# Substitutions in a minibinder against a DeoR family regulator

The target is a DeoR family transcriptional regulator from the Klebsiella/Raoultella group, possibly just one domain of it.

Target sequence: MLDYAAFPKQRQALICQILQENGRVVCAELASRLNVSEHTIRRDLHELSREGYCKKVYGGAVMTLPEAGGL

Starting binder sequence: MSMSKKEELAEVKKIKKLLKKARKILKRVGKSKLAKRALKNIEEHLKLLDRLEEKIKKGKASRRTIRFIFLFAYGGLLDIEEVIEEEIKNQ

Predicted starting complex, target first:
Amino acid sequence: MLDYAAFPKQRQALICQILQENGRVVCAELASRLNVSEHTIRRDLHELSREGYCKKVYGGAVMTLPEAGGL
Amino acid sequence: MSMSKKEELAEVKKIKKLLKKARKILKRVGKSKLAKRALKNIEEHLKLLDRLEEKIKKGKASRRTIRFIFLFAYGGLLDIEEVIEEEIKNQ
């Protein structure tokens, strides 16, 4: 079983995959699935939002839509 | 552009080589509980890459799955490199 608590870069890669698959994520759901605190997930979503991968919303994040159709 | 099957297999082998190098270093310098967790994490990535390699050879791996596993493994490598740096600093 992969360790998500100690390894933030691999955890964030998984969060990005879930965002791409579902279009959105919920902090409580991610925290439960990955066995980390909601605070940890909120921090991850803040970083991913700053990098342009998502937009923070109440309780989670939604995927940023590509402007040029994925170019 | 998408990668060819040959390029995908080469990238799997490159990532496995990097993970094995990190494992060798970490076995030499790693003393902390975090280092033990990193070693276990390396083994899990290697297992995942072995399974991916099989699926690519059989034409059963989607491009999305391949891309995710590469990004996931490179993310893991960055995390593991940080652990190695901390182990060396604390010796």

All structures here are computed, so read every effect on binding as a prediction rather than a measurement.

## 1. Ala38→Tyr

The binding outlook for Ala38→Tyr is likely very negative compared with the starting design, our first incumbent. Ala38, on binder helix 2, rests against target Phe7, whereas the mutant finds no reliable binding position. Tyrosine is probably too bulky for this space.

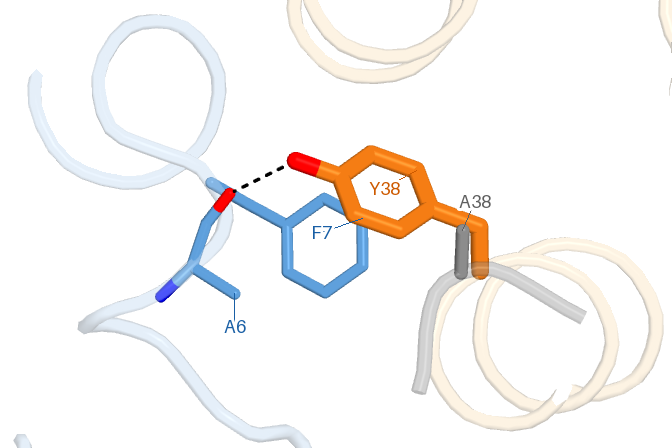
Ala38→Tyr, with the old side chain in gray, the new one in orange, and target Ala6 and Phe7 in blue. Here and below, any dashes link polar atoms that lie close in one sampled model; a bond that most other predictions lack is treated as absent in the text.

## 2. Leu34→Met

Predicted binding after Leu34→Met is about the same. Leu34, also on helix 2, touches target Phe7; methionine keeps that contact and reaches target Ala6 too. One hydrophobic side chain seems able to stand in for the other, and the incumbent stays.

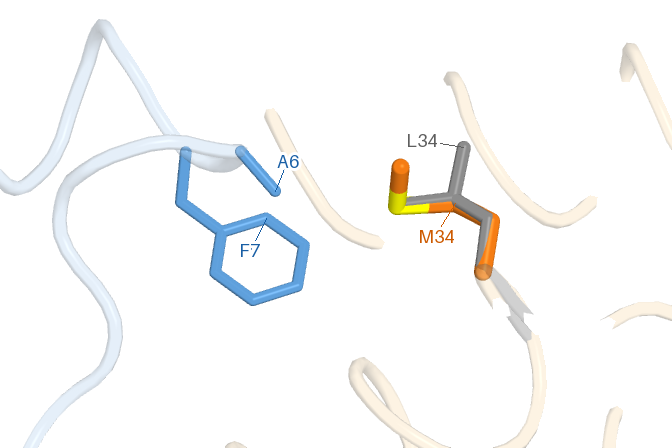
Leu34→Met beside target Ala6 and Phe7.

## 3. Leu34→Gly and Ala38→Glu

When it comes to Leu34→Gly with Ala38→Glu, modelled binding gets far worse. Both original residues contact target Phe7, and the mutant yields no trustworthy complex. Removing a hydrophobic side chain or placing a charge beside the ring could each be responsible.

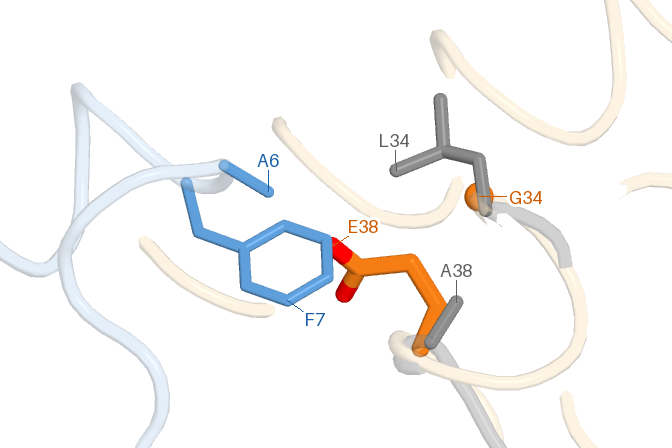
Leu34→Gly and Ala38→Glu near target Ala6 and Phe7, overlaid on the incumbent's pose.

## 4. Leu34→Gly

The predicted effect of Leu34→Gly alone is severely detrimental. Even with Ala38 intact, the binder has no convincing placement. Glycine offers target Phe7 no side chain and may also loosen helix 2.

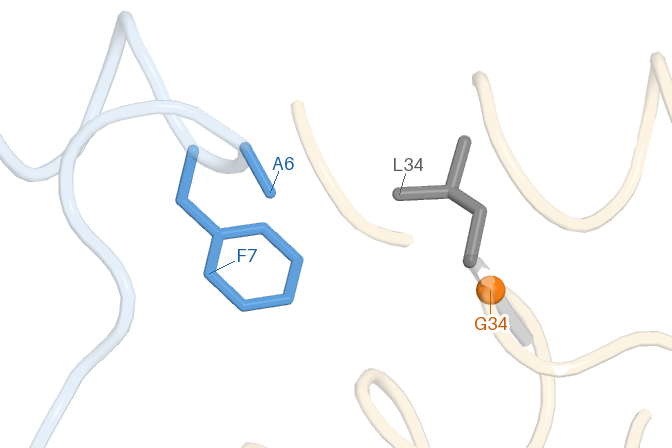
Leu34→Gly beside target Ala6 and Phe7.

## 5. Asn41→Ala and Leu71→Val

The binder with Asn41→Ala and Leu71→Val is a far weaker predicted hit than the incumbent. Asn41 on helix 2 lies against target Phe7 and hydrogen-bonds to target Gln10, while Leu71 on helix 3 only grazes target Ala13. The mutant has no dependable pose. Losing Asn41 is the likelier cause, though neither substitution is tested alone.

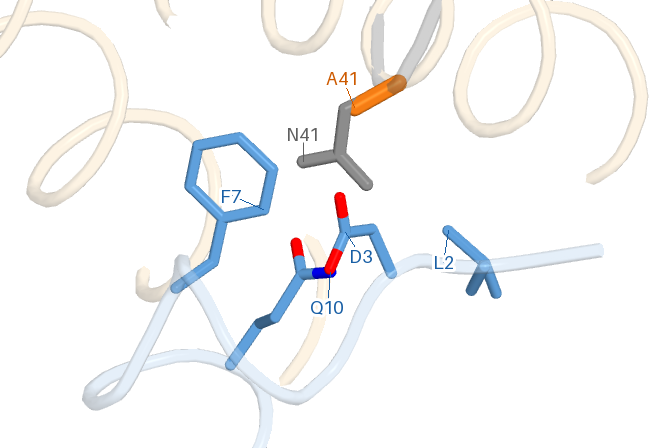
Asn41→Ala among target Leu2, Asp3, Phe7 and Gln10, overlaid on the incumbent's pose.

## 6. Leu34→Asn and Leu78→Ala

For Leu34→Asn with Leu78→Ala, the computed binding outlook is strongly negative. Leu34 covers target Phe7, and Leu78 on helix 3 just brushes target Lys9; without them, no clear binding arrangement emerges. Polar asparagine may suit the ring poorly, but Leu78 could also matter to the binder's fold.

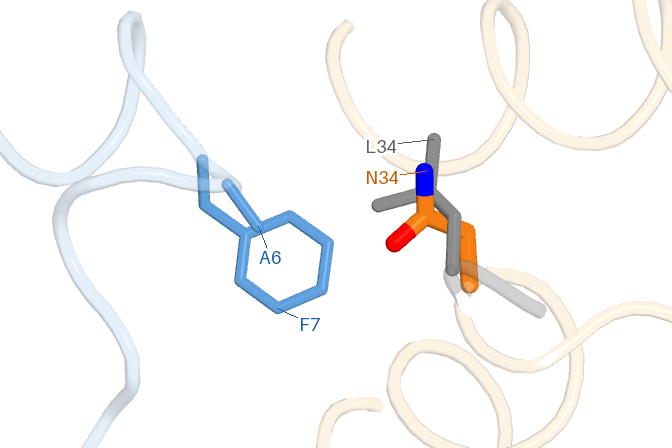
Leu34→Asn beside target Ala6 and Phe7.

## 7. Glu44→Asp and Phe68→Leu

Binding after Glu44→Asp and Phe68→Leu is predicted to be weaker. On helix 2, Glu44 leans on target Leu2, which the shorter aspartate hardly reaches. On helix 3, Phe68 spans target Leu14 and Gln17, but leucine keeps only Gln17. Binder Leu48 picks up target Leu2, and binder Phe72 trades target Tyr4 and Gln10 for Leu14. These shifts apparently fail to compensate for the smaller side chains.

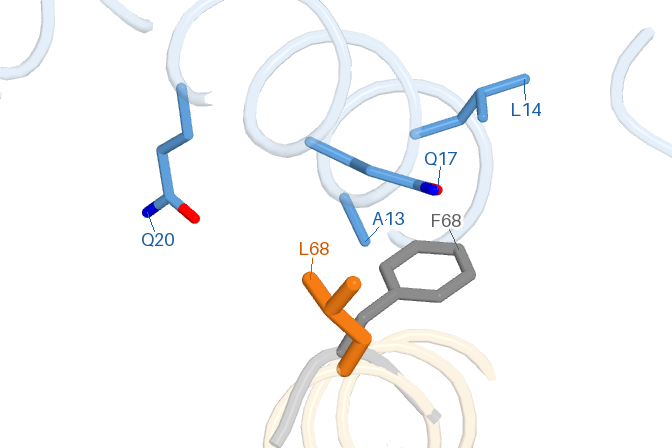
Phe68→Leu near target Ala13, Leu14, Gln17 and Gln20.

## 8. Arg37→Tyr and Phe72→Leu

With Arg37→Tyr and Phe72→Leu, predicted binding gets worse. Arg37 on helix 2 forms a salt bridge with target Asp3 and contacts target Phe7; uncharged tyrosine merely skims both. Phe72 on helix 3 covers target Leu2, Tyr4, Gln10 and Ala13, whereas leucine retains only Leu2 and Gln10. Either loss could outweigh the packing that binder His45 gains against target Gln10.

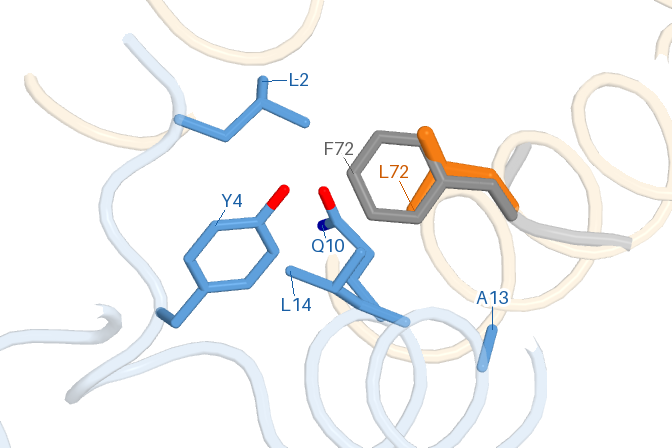
Phe72→Leu among target Leu2, Tyr4, Gln10, Ala13 and Leu14.

## 9. Asn41→Phe and Gly75→Asp

The modelled effect of Asn41→Phe with Gly75→Asp is highly detrimental, leaving no credible complex. Phenylalanine cannot reproduce Asn41's hydrogen bond to target Gln10. Gly75 on helix 3 lightly touches target Lys9 and Gln10, and aspartate may crowd that spot. Their contributions cannot be separated here.

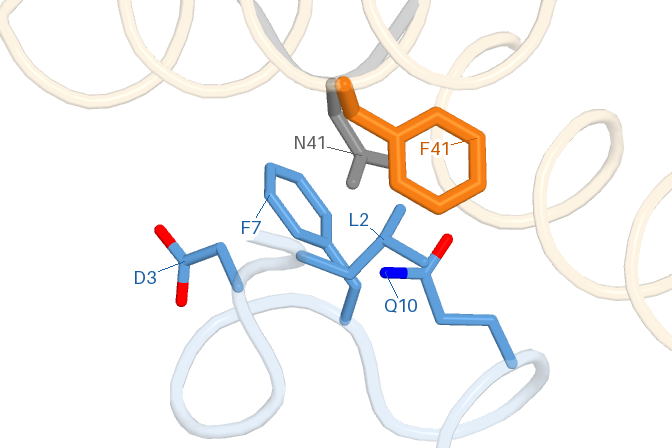
Asn41→Phe among target Leu2, Asp3, Phe7 and Gln10, overlaid on the incumbent's pose.

## 10. Arg64→Lys

The binder with Arg64→Lys is predicted to be comparable to the incumbent, which stays. Arg64 on helix 3 only grazes target Gln17, and lysine makes no lasting contact. Binder Phe72 also loses target Ala13. Both contacts appear peripheral.

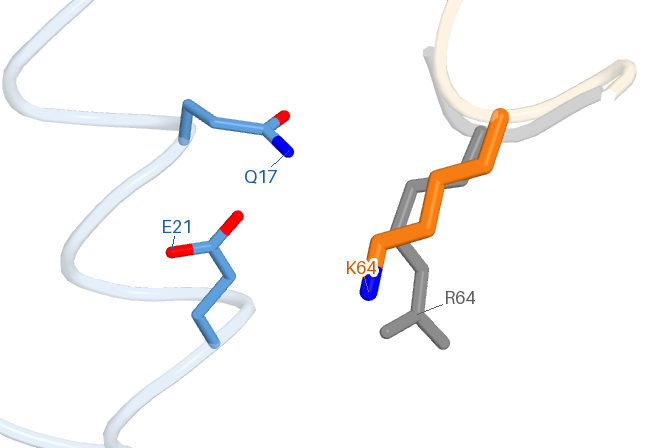
Arg64→Lys near target Gln17 and Glu21.

## 11. Gly75→Glu

The predicted outlook for Gly75→Glu is very negative. Glycine makes faint contact with target Lys9 and Gln10, and the mutant cannot be placed reliably. An acid near lysine might look attractive, but there is probably too little room for a long, charged side chain.

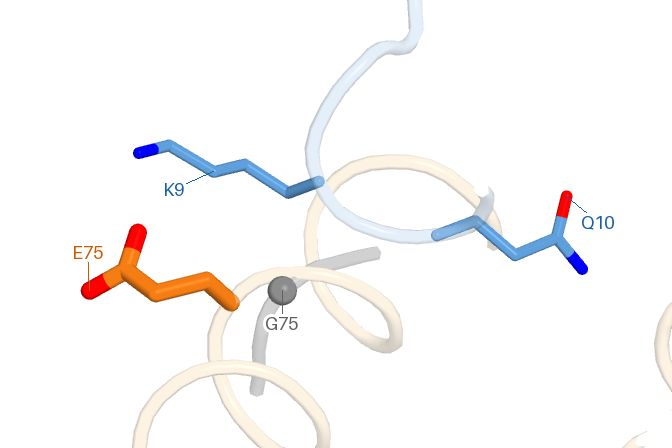
Gly75→Glu beside target Lys9 and Gln10.

## 12. Ala38→Ile

Expected binding after Ala38→Ile is far weaker. Where alanine fits against target Phe7, isoleucine leaves the binder without a settled position. Together with the tyrosine result, this suggests a size limit that hydrophobicity cannot overcome.

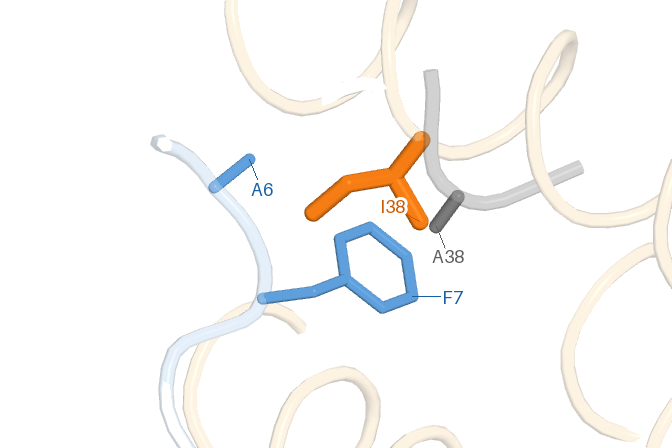
Ala38→Ile beside target Ala6 and Phe7.

## 13. Glu44→Gln and Leu71→Asn

When it comes to Glu44→Gln with Leu71→Asn, predicted binding gets better. Gln44 keeps the contact with target Leu2 and adds a hydrogen bond to the backbone of target Met1, perhaps because its amide can donate as well as accept. Asn71, like leucine, scarcely meets target Ala13. The contacts point toward position 44 without proving it, and both substitutions enter the new incumbent.

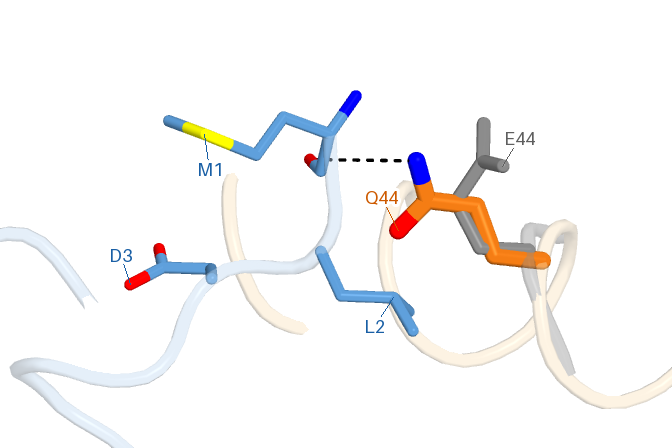
Glu44→Gln near target Met1, Leu2 and Asp3.

## 14. Gly76→Ala

The computed effect of Gly76→Ala on binding is favorable. Glycine on helix 3 hardly reaches target Gln10, while alanine sits against it. The added methyl group probably fills a small gap and may steady the helix. This mutant becomes the incumbent.

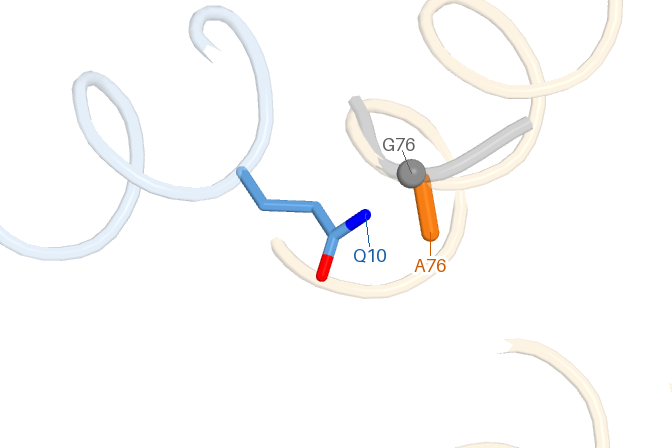
Gly76→Ala beside target Gln10.

## 15. Gly75→Ala

The binder with Gly75→Ala is a stronger predicted hit than the incumbent and replaces it. Glancing contacts with target Lys9 and Gln10 become close packing, although binder Asp79 loses target Pro8. This site seems to have room for a methyl group, though not for glutamate.

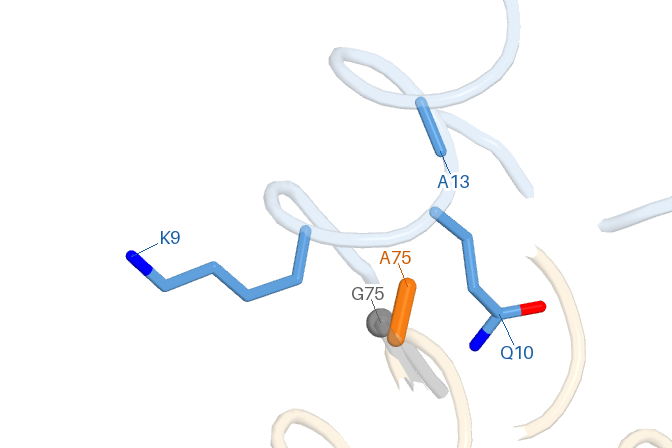
Gly75→Ala near target Lys9, Gln10 and Ala13.

## 16. Lys55→Glu

The modelled binding outlook for Lys55→Glu is neutral. Neither residue at this helix 2 position makes persistent contact with the target, which may be why reversing the charge matters so little. The incumbent keeps lysine.

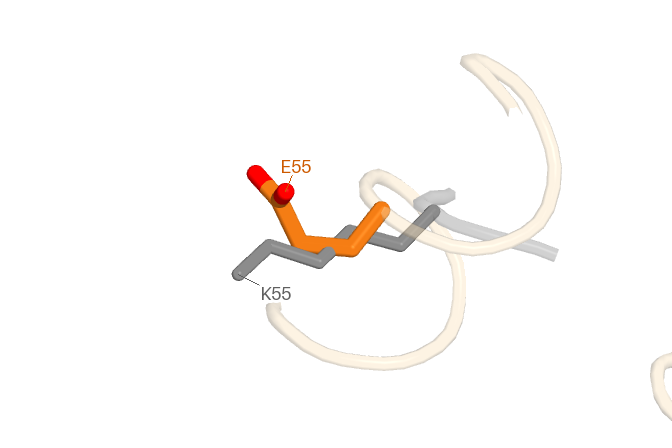
Lys55→Glu, with no target residue close enough to draw.

## 17. His45→Gln

Predicted binding after His45→Gln is weaker. His45 on helix 2 both presses against and hydrogen-bonds to target Gln10, whereas glutamine only brushes target Leu2 and Gln10. Binder Leu34 also loses target Phe7, and binder Asp79 loses a hydrogen bond to target Gln10 while regaining Pro8. Histidine's compact ring may help keep the surrounding contacts aligned, and it stays.

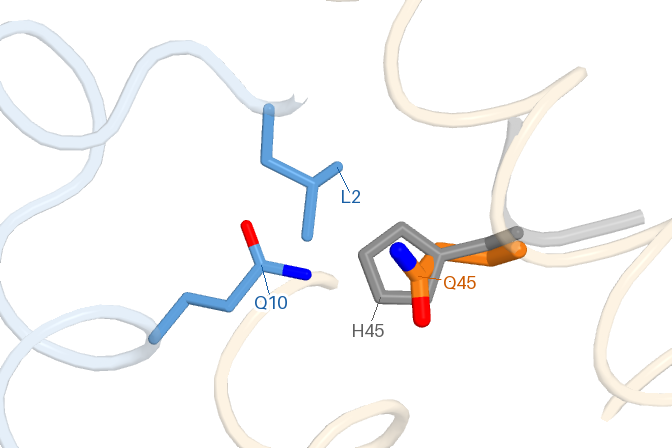
His45→Gln near target Leu2 and Gln10.

## 18. Gln44→Glu and His45→Tyr

With Gln44→Glu and His45→Tyr, modelled binding gets far worse. Glu44 retains only a trace of glutamine's contact with target Leu2. Tyr45 lies against target Leu2 and Gln10 and preserves the hydrogen bond to the latter. Binder Phe72 shifts from target Leu2 and Tyr4 to Ala13, Leu14 and Gln17, while binder Phe68 loses target Leu14. The larger tyrosine may displace Phe72, but the reversal at position 44 could also contribute. Neither is kept.

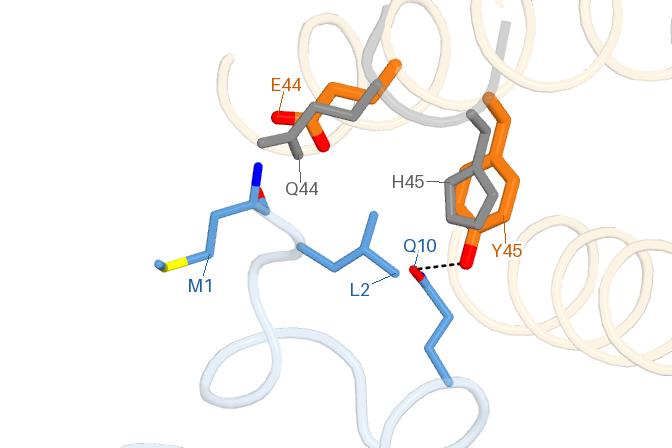
His45→Tyr and Gln44→Glu near target Met1, Leu2 and Gln10.

## What this target wants from a binder

The best design is mutant 15, which carries Glu44→Gln, Leu71→Asn, Gly75→Ala and Gly76→Ala. Its predicted binding is far better than the starting design's, and its interface is modelled with confidence.

Final binder sequence: MSMSKKEELAEVKKIKKLLKKARKILKRVGKSKLAKRALKNIEQHLKLLDRLEEKIKKGKASRRTIRFIFNFAYAALLDIEEVIEEEIKNQ

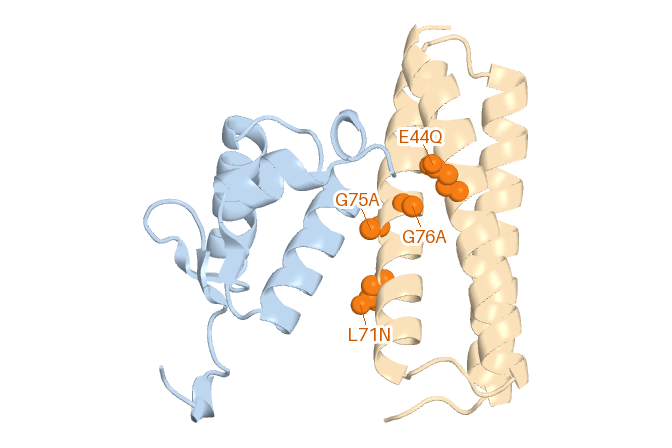
The final complex, with the target in pale blue, the binder in pale orange, and side chains that differ from the start as orange spheres.

The predictions favor a binder that surrounds target Phe7 and Gln10. On helix 2, that means hydrophobic leucine or methionine at 34, a small alanine at 38, and Asn41 and His45 hydrogen-bonding to target Gln10. Arg37 pairs with target Asp3. Gln44 rests on target Leu2, although its bond to target Met1 does not persist in the final model.

On helix 3, the predictions favor alanine at 75 and 76, close against target Gln10. Aromatic Phe68 covers target Leu14 and Gln17, and Phe72 covers target Leu2, Tyr4 and Gln10, though the evidence for needing these rings comes from paired substitutions. Binder Asp79, never varied, hydrogen-bonds to the backbone of target Lys9 and Gln10.

The predictions argue against glycine at binder position 34, bulk at 38, glutamine at 45 and glutamate at 75. Less directly, they also discourage replacing Asn41. The clearest predicted gains come from adding a single methyl group where the binder already lies close to the target.